# Side-chain swaps in an antibody Fv against XisI

The target, XisI protein from Gammaproteobacteria: MQHIEQYLMSCRELTAFCSQNGWIDKDTLCYEILEENDHHVIAFVQFDEIIMEGSGRIAGRIPCQGRLCLTLDRFGQVSRAELL

The starting Fv: VH: EVQLLESGGGLVQPGGSLRLSCAASGFTFSSDAMSWVRQAPGKGLEWVSSISKSGSSTYYADSVKGRFTISRDNSKNTLYLQMNSLRAEDTAVYYCARRPIISIGSNRGRPVWGQGTTVTVSS VL: QAVLTQPASLSASPGASASLTCTLRSGISVGDYGMYWYQQKPGSPPQYLLRYYSDSDKQQGSGVPSRFSGSKDASANAGILLISGLQSEDEADYYCMIRLSIVLVFGGGTKLTVL

Structure prediction before any mutation:
């Protein structure tokens, strides 16, 4: 549980769910576990993308979502992520 | 175990203000987004506002935008709703709601609602 | 353009089954979301019944009888709450909900009458 959340908070793969090359608002990040065993976790992830103007002002926020397969090592830690 | 206790409701005149509080216990408050949901007499459930884990992002229903302010104090495990420029249509029971979803197998977080606090806006 | 649409009312006989639908608007697929169901009796707060994402990812609320179950009808783009073996105490308002990130979206509710 905590190891999955910790991985997702630093996970670069989330950028693939962004639609407009924006910044990921990790403070809105949430997830559901769709499948779990000793080898992998399939997670449904949701968060907001922050769209910045050239001025540095926030132009908007876009809800983003997607599925990841998180591979677990023998200690139950996430070793890699794949987009689904 | 997980508990949410709303307070601060009451009778107020149109144009008045109230501040609602929600005391949280039994979970790591700072790890969850929180929401306010209301229900006017004889009506359905209406989402009012949500706030991110640290409070850096806030969201409002169009019906309350510009008049209500959601906030949180993670050191006190407390969620707030500042309600200004109150109107008769804001009359409702207001519920504090934990964001329902963090799930791993049998340890999934359950949606939790408080008992609600009643706001009546009447002249 | 409501995101979630529920029929306003539904009637069914004691001992029968009721199938309560919650339809997502065009452009939002029911397959992408966990659907939450709540029961509310007069004078009481809403109570969580269950969440349904798939047969392998669902959750029954604490103390909720197994005669309450969730499913989805992909062709209708709807979540379904099935209540079998209807009892008089099942007469209540039923709400569906989904999440869009940290925003909660509710259906308008269905009043179930048991006659």
């Amino acid at each position: 549980m905590q190891h999955i959340e910790q991985y997702l908070m630093s996970c670069r793969e989330l950028t693939a769910f962004c639609s407009q090359n924006g910044w990921i608002d990790k403070d809105t990040l949430c997830y559901e576990i769709l499948e779990e065993n000793d080898h992998h976790v399939i997670a449904f992830v949701q968060f907001d993308e922050i769209i910045m103007e050239g001025s540095g002002r926030i132009a908007g926020r876009i809800p983003c979502q997607g599925r990841l397969c998180l591979t677990l090592d023998r200690f139950g830690q996430v070793s890699r992520a794949e987009l689904l | 175990e997980v508990q949410l206790l709303e307070s601060g409701g009451g009778l107020v005149q149109p144009g008045g203000s109230l501040r609602l509080s929600c005391a949280a216990s039994g979970f790591t408050f700072s790890s969850d987004a929180m929401s306010w949901v209301r229900q006017a007499p004889g009506k359905g459930l209406e989402w009012v506002s949500s706030i991110s884990k640290s409070g850096s992002s806030t969201y409002y229903a169009d019906s309350v935008k510009g008049r209500f302010t959601i906030s949180r104090d993670n050191s006190k495990n407390t969620l707030y709703l500042q309600m200004n420029s109150l109107r008769a249509e804001d009359t409702a029971v207001y519920y504090c709601a934990r964001r329902p979803i963090i799930s791993i197998g049998s340890n999934r977080g359950r949606p939790v609602w408080g008992q609600g606090t009643t706001v009546t806006v009447s002249s | 353009q409501a995101v979630l649409t529920q029929p306003a009312s539904l009637s069914a006989s004691p001992g029968a089954s009721a199938s309560l639908t919650c339809t997502l608007r065009s452009g939002i697929s029911v397959g992408d979301y966990g659907m939450y169901w709540y029961q509310q009796k007069p004078g009481s707060p809403p109570q969580y019944l269950l969440r349904y994402y798939s047969d392998s990812d669902k959750q029954q609320g604490s103390g909720v009888p197994s005669r309450f179950s969730g499913s989805k009808d992909a062709s209708a783009n709807a979540g379904i709450l099935l209540i079998s073996g209807l009892q008089s105490e099942d007469e209540a308002d039923y709400y569906c909900m989904i999440r869009l990130s940290i925003v909660l979206v509710f259906g308008g509710g269905t009043k179930l009458t048991v006659l």

The target site spanned helical residues, including D27 and T28, and strands bearing C30 to L34, F44, Q46 to D48, R61, P63, Q65 and R67.

All structures and changes in binding came from computation, not measurement. Binder residues are marked heavy or light, and unmarked residues are the target's. Numbering runs sequentially along each chain. Each mutant was made from, and compared with, the best design so far, called the reference.

## Heavy S52G + light I102P

These swaps lay in CDR-H2 and CDR-L3, whose contacts were unknown because the starting Fv could not be placed reliably. Introducing them decreased predicted affinity. The mutant's placement was also uncertain, so contacts offered no explanation.

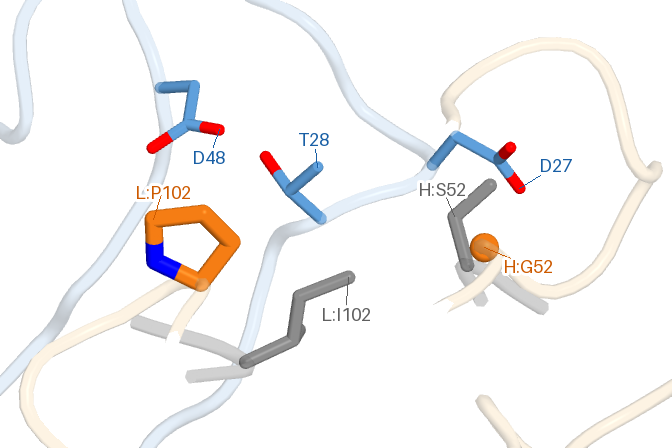
Heavy S52G + light I102P with target D27, T28 and D48; old side chains are gray, new ones orange and target residues blue. The close-ups each come from a single predicted structure, whose polar contacts are dashed; some don't hold up in repeat predictions, and the text doesn't count them.

## Heavy I101N

Heavy I101, in CDR-H3, likewise had no assignable partners. Predicted affinity improved with asparagine, and this mutant became the reference. The Fv now took a defined position, with heavy N101 against Y31. A polar amide may suit this stretch of strand better than a branched hydrocarbon.

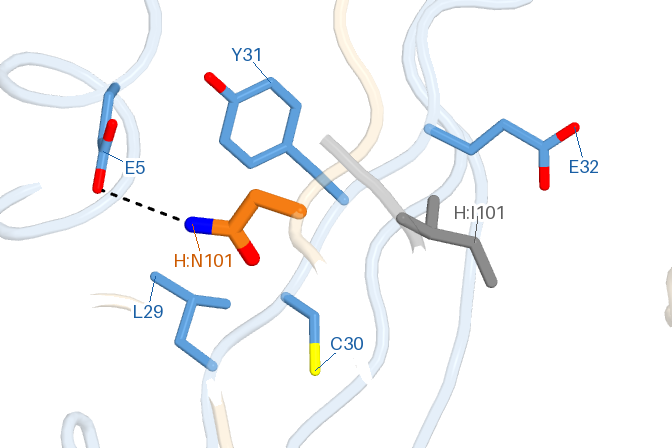
Heavy I101N with target C30, Y31 and E32.

## Heavy S52Y + heavy K53L

In CDR-H2, heavy S52 hydrogen-bonded to D27, while heavy K53 bonded to the backbones of D27 and L29. With both swaps in place, the Fv was expected to bind far worse. No reliable complex emerged. Tyrosine may have crowded D27, though neither swap was isolated.

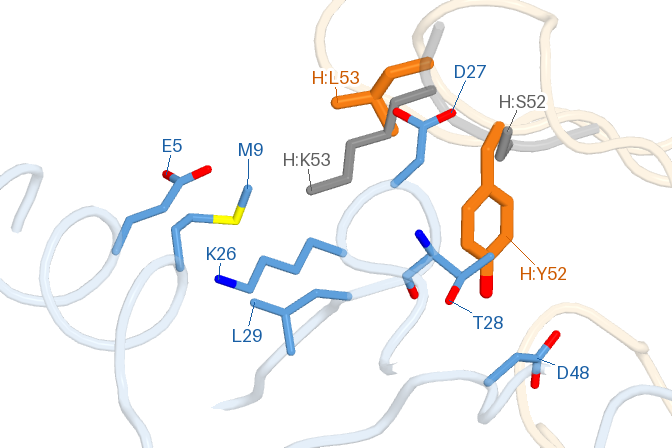
Heavy S52Y + heavy K53L, laid onto the earlier pose, with target D27, T28 and L29.

## Heavy I102S

Heavy I102, in CDR-H3, paired its backbone with that of Y31 and rested against E32. The serine substitution greatly reduced modelled affinity. The Fv lost its defined position, suggesting that isoleucine helped seat the loop in this background.

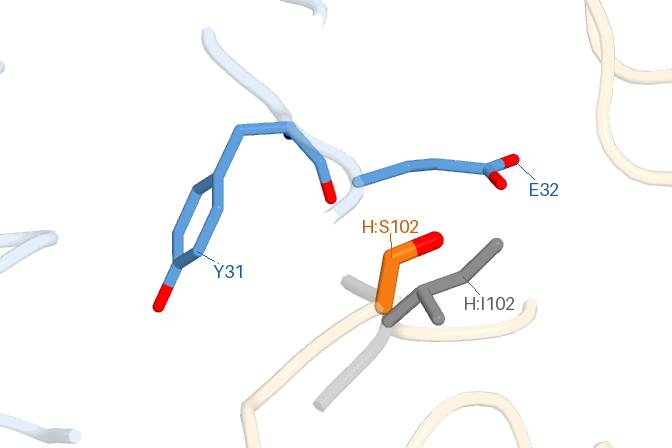
Heavy I102S with target Y31 and E32.

## Heavy S52D

This swap replaced the serine hydroxyl bonded to D27 with a carboxylate. Introducing it sharply decreased predicted affinity. The mutant could not be placed with confidence. Like glycine and tyrosine, aspartate probably could not reproduce serine's compact hydrogen bond, and it may also have repelled D27.

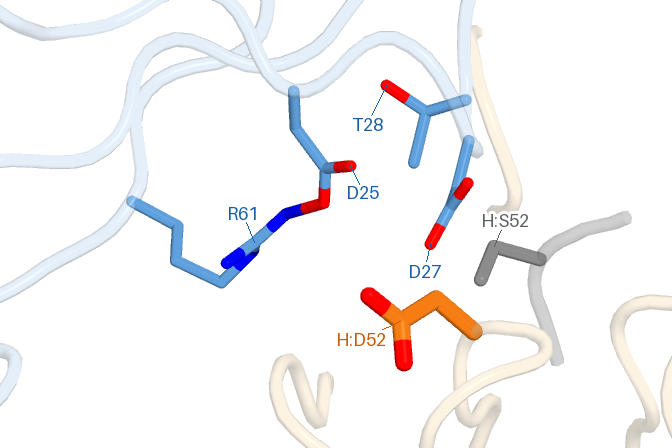
Heavy S52D with target D25, D27, T28 and R61.

## Light S101K

Light S101, in CDR-L3, touched F47 and hydrogen-bonded to D48. With lysine, computed affinity fell far below the reference. No dependable arrangement remained. Although its charge complements D48, lysine was perhaps too long for the space.

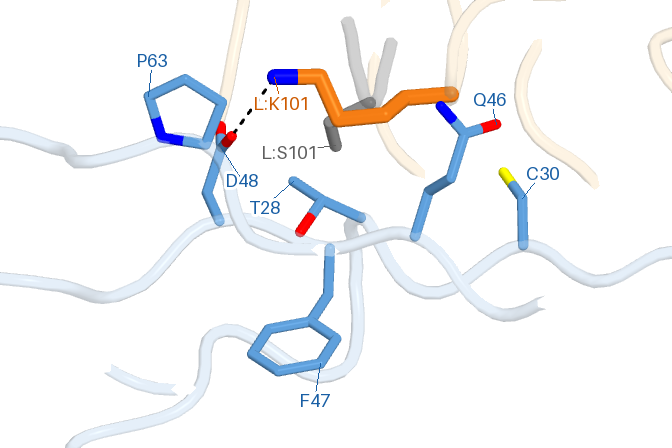
Light S101K with target F47, D48 and P63.

## Light R99H

Light R99, in CDR-L3, hydrogen-bonded through its backbone to Q46. With histidine in place, the Fv was predicted to bind far better and became the reference. The same backbone bond persisted, so contacts did not explain the gain. The shorter side chain may have fitted the loop more comfortably.

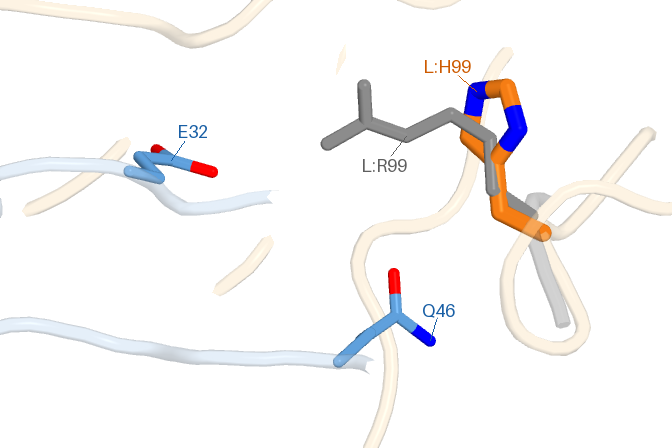
Light R99H with target E32 and Q46.

## Heavy S57W + light H99T

Heavy S57, in CDR-H2, hydrogen-bonded to D25, and the light H99 backbone to Q46. The double substitution greatly reduced predicted affinity. The complex became ill-defined. Bulky tryptophan could have disrupted the D25 contact, or threonine could have unsettled CDR-L3.

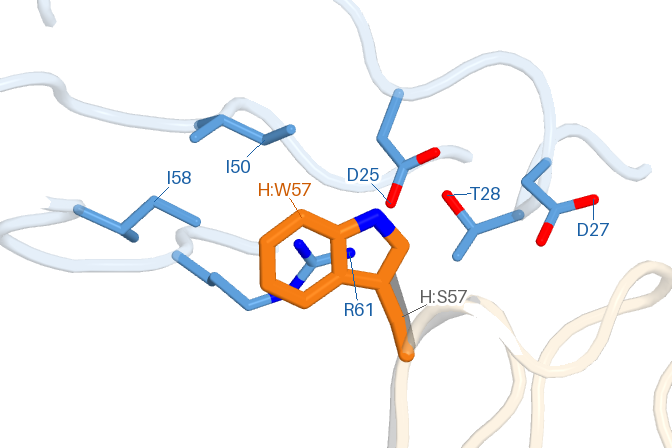
Heavy S57W with target D25, D27 and R61.

## Light S101Q

Glutamine replaced the serine that met F47 and D48. Introducing it strongly decreased modelled affinity. Light Q101 touched Q46, F47 and P63 and bonded to the C64 backbone, but no longer to D48. Elsewhere, light D32 gained a salt bridge with R67, and light Y53 shifted from F44 to E32. The new contacts apparently could not replace serine's close fit.

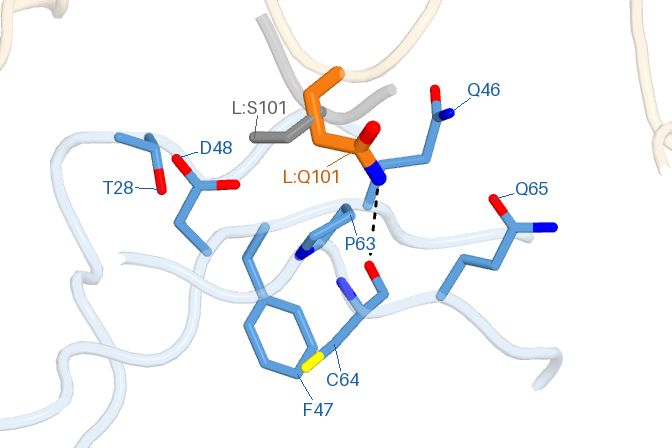
Light S101Q with target F47, D48, P63 and C64.

## Light S101I

Isoleucine replaced the same serine, removing the hydroxyl beside D48. Predicted affinity diminished versus the reference. Light I101 lay against T28, Q46, F47, D48 and P63 without the hydrogen bond, while light Y53 left F44 and light I102 left T28. Together, lysine, glutamine and isoleucine suggested that this position needed a small partner for D48.

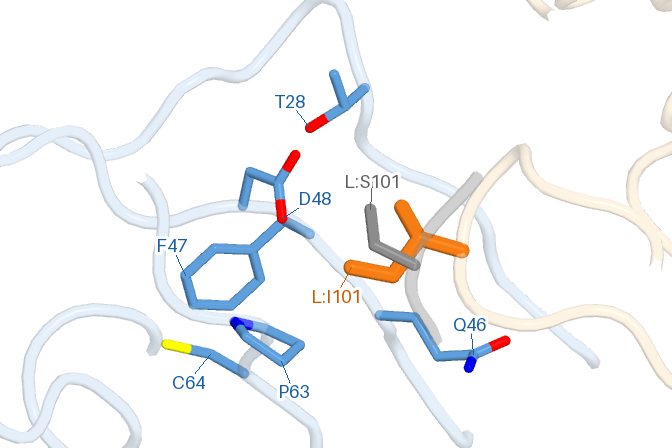
Light S101I with target Q46, F47, D48 and P63.

## Heavy S57Y + light L100Y

Heavy S57 bonded to D25, while light L100, in CDR-L3, only grazed Q46 and P63. With both tyrosines in place, the Fv was expected to bind far worse. Heavy Y57 lay against R61, which heavy Y59 no longer packed against, and light Y100 touched P63. Losing the D25 bond may have mattered, as with tryptophan, but neither aromatic swap at heavy 57 was tested alone.

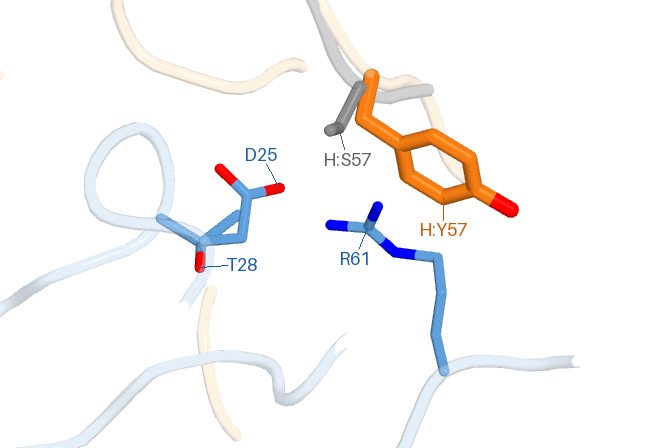
Heavy S57Y with target D25, T28 and R61.

## Heavy I102S + light G34I

Heavy I102 touched E32 and paired with the backbones of Y31 and I33; light G34, in CDR-L1, had no lasting contact. The double substitution enhanced predicted affinity and was carried forward as the reference.

Heavy S102 merely brushed Y31, but light I34 settled against E32 and F44. E32 also gained a salt bridge with heavy R99 and a hydrogen bond with light Y36. Since heavy I102S alone had fared badly, the added light-chain packing was a plausible cause. However, light H99 had arrived in between, and light G34I was never isolated.

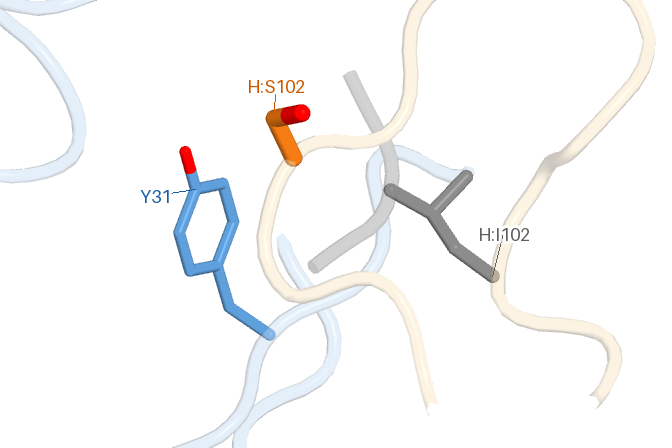
Heavy I102S with target Y31, the old binder laid onto the new pose.

## Heavy K53E + light L100G

Heavy K53 engaged D27 and L29, and light L100 rested on P63. After these swaps, computed affinity dropped far below the reference. The Fv had no trustworthy placement. Glutamate near D27 may have been repelled, while glycine may have removed packing and loosened CDR-L3.

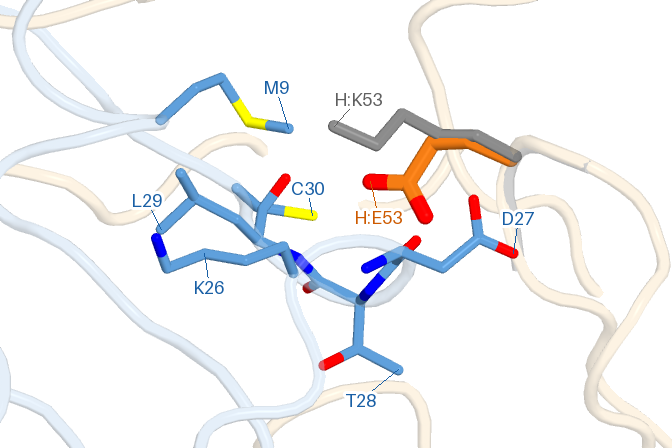
Heavy K53E, laid onto the earlier pose, with target K26, D27 and L29.

## Light L100V + light I102E

In CDR-L3, light L100 contacted P63 and light I102 contacted T28. With both swaps in place, the Fv was predicted to bind far worse. Both positions kept their partners, but heavy R99 lost its salt bridge with E32, light Y33 its bond to Q65, and light S101 its contact with F47. An added carboxylate near the acidic D27 region may have shifted the interface, though valine could also have contributed.

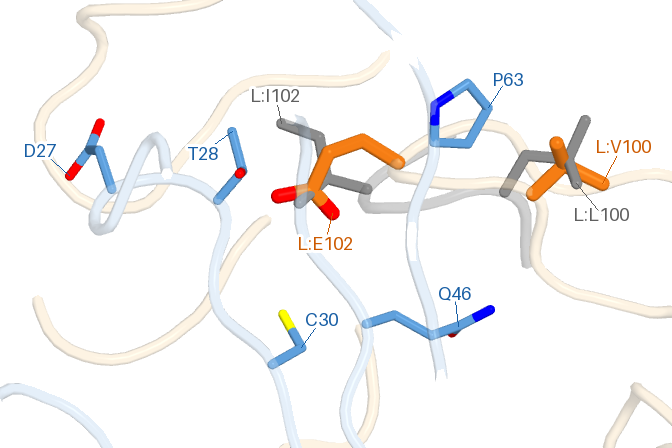
Light L100V + light I102E with target D27, T28 and P63.

## Heavy R108P + light D57A

Heavy R108, in CDR-H3, bonded to the I33 backbone. Light D57, in CDR-L2, touched L34 and sat near the similarly charged E35. Introducing the pair increased predicted affinity, giving a new reference.

Light A57 kept the L34 contact without the charge. Heavy P108 made no persistent contact, but heavy S102 and heavy I104 gained backbone bonds with I33, while heavy R99 and light Y36 lost their bonds to E32. Relieved repulsion, a stiffer CDR-H3, or both could have been responsible.

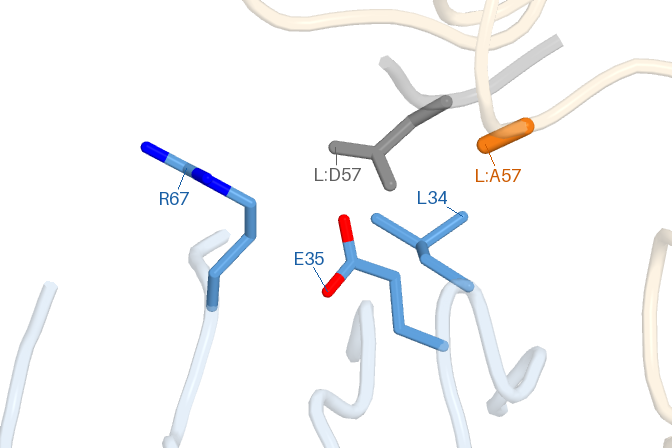
Light D57A with target L34, E35 and R67.

## Heavy I101N + I102S + R108P with light G34I + D57A + R99H

This combination was the best overall, with predicted affinity far above the start and a confidently modelled interface.

Its sequence: VH: EVQLLESGGGLVQPGGSLRLSCAASGFTFSSDAMSWVRQAPGKGLEWVSSISKSGSSTYYADSVKGRFTISRDNSKNTLYLQMNSLRAEDTAVYYCARRPNSSIGSNPGRPVWGQGTTVTVSS VL: QAVLTQPASLSASPGASASLTCTLRSGISVGDYIMYWYQQKPGSPPQYLLRYYSDSAKQQGSGVPSRFSGSKDASANAGILLISGLQSEDEADYYCMIHLSIVLVFGGGTKLTVL

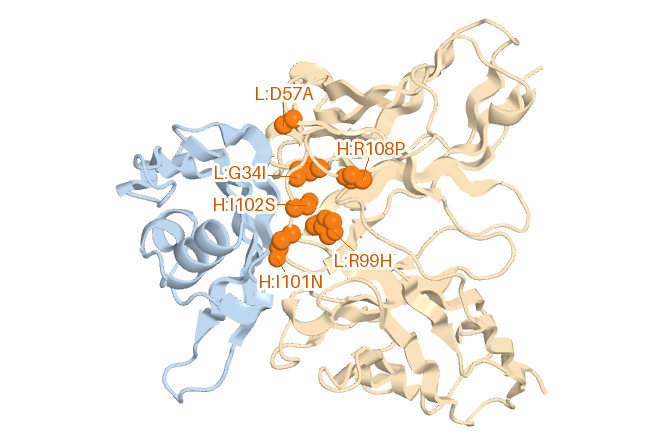
The whole final complex, with the target pale blue, the binder pale orange and side chains that differ from the start as orange spheres.

## What XisI asked of a binder

The predictions favored small hydroxyl side chains facing the target's aspartates: heavy S52, S54 and S56 at D27, heavy S57 at D25, and light S101 at D48. Nearby, heavy K53 held the D27 and L29 backbones, and heavy Y59 bridged D48 and R61.

Along the strand from Y31 to I33, they favored an amide at heavy 101 and backbone pairing through heavy S102 and I104. Nonpolar or aromatic side chains covered the adjoining surface: light I34 and Y53 at F44, light A57 at L34, light L100 at P63 and light I102 at T28. Light R51 supplied a countercharge for E32, and histidine was preferred to arginine at light 99.

The predictions argued against enlarging light S101 or placing an acid at heavy 52. Less certainly, because the swaps came in pairs, they disfavored aromatics at heavy 52 and 57, and acids at heavy 53, light 57 and light 102. Extra contact did not appear to repay the loss of a well-placed hydrogen bond to the target's aspartates.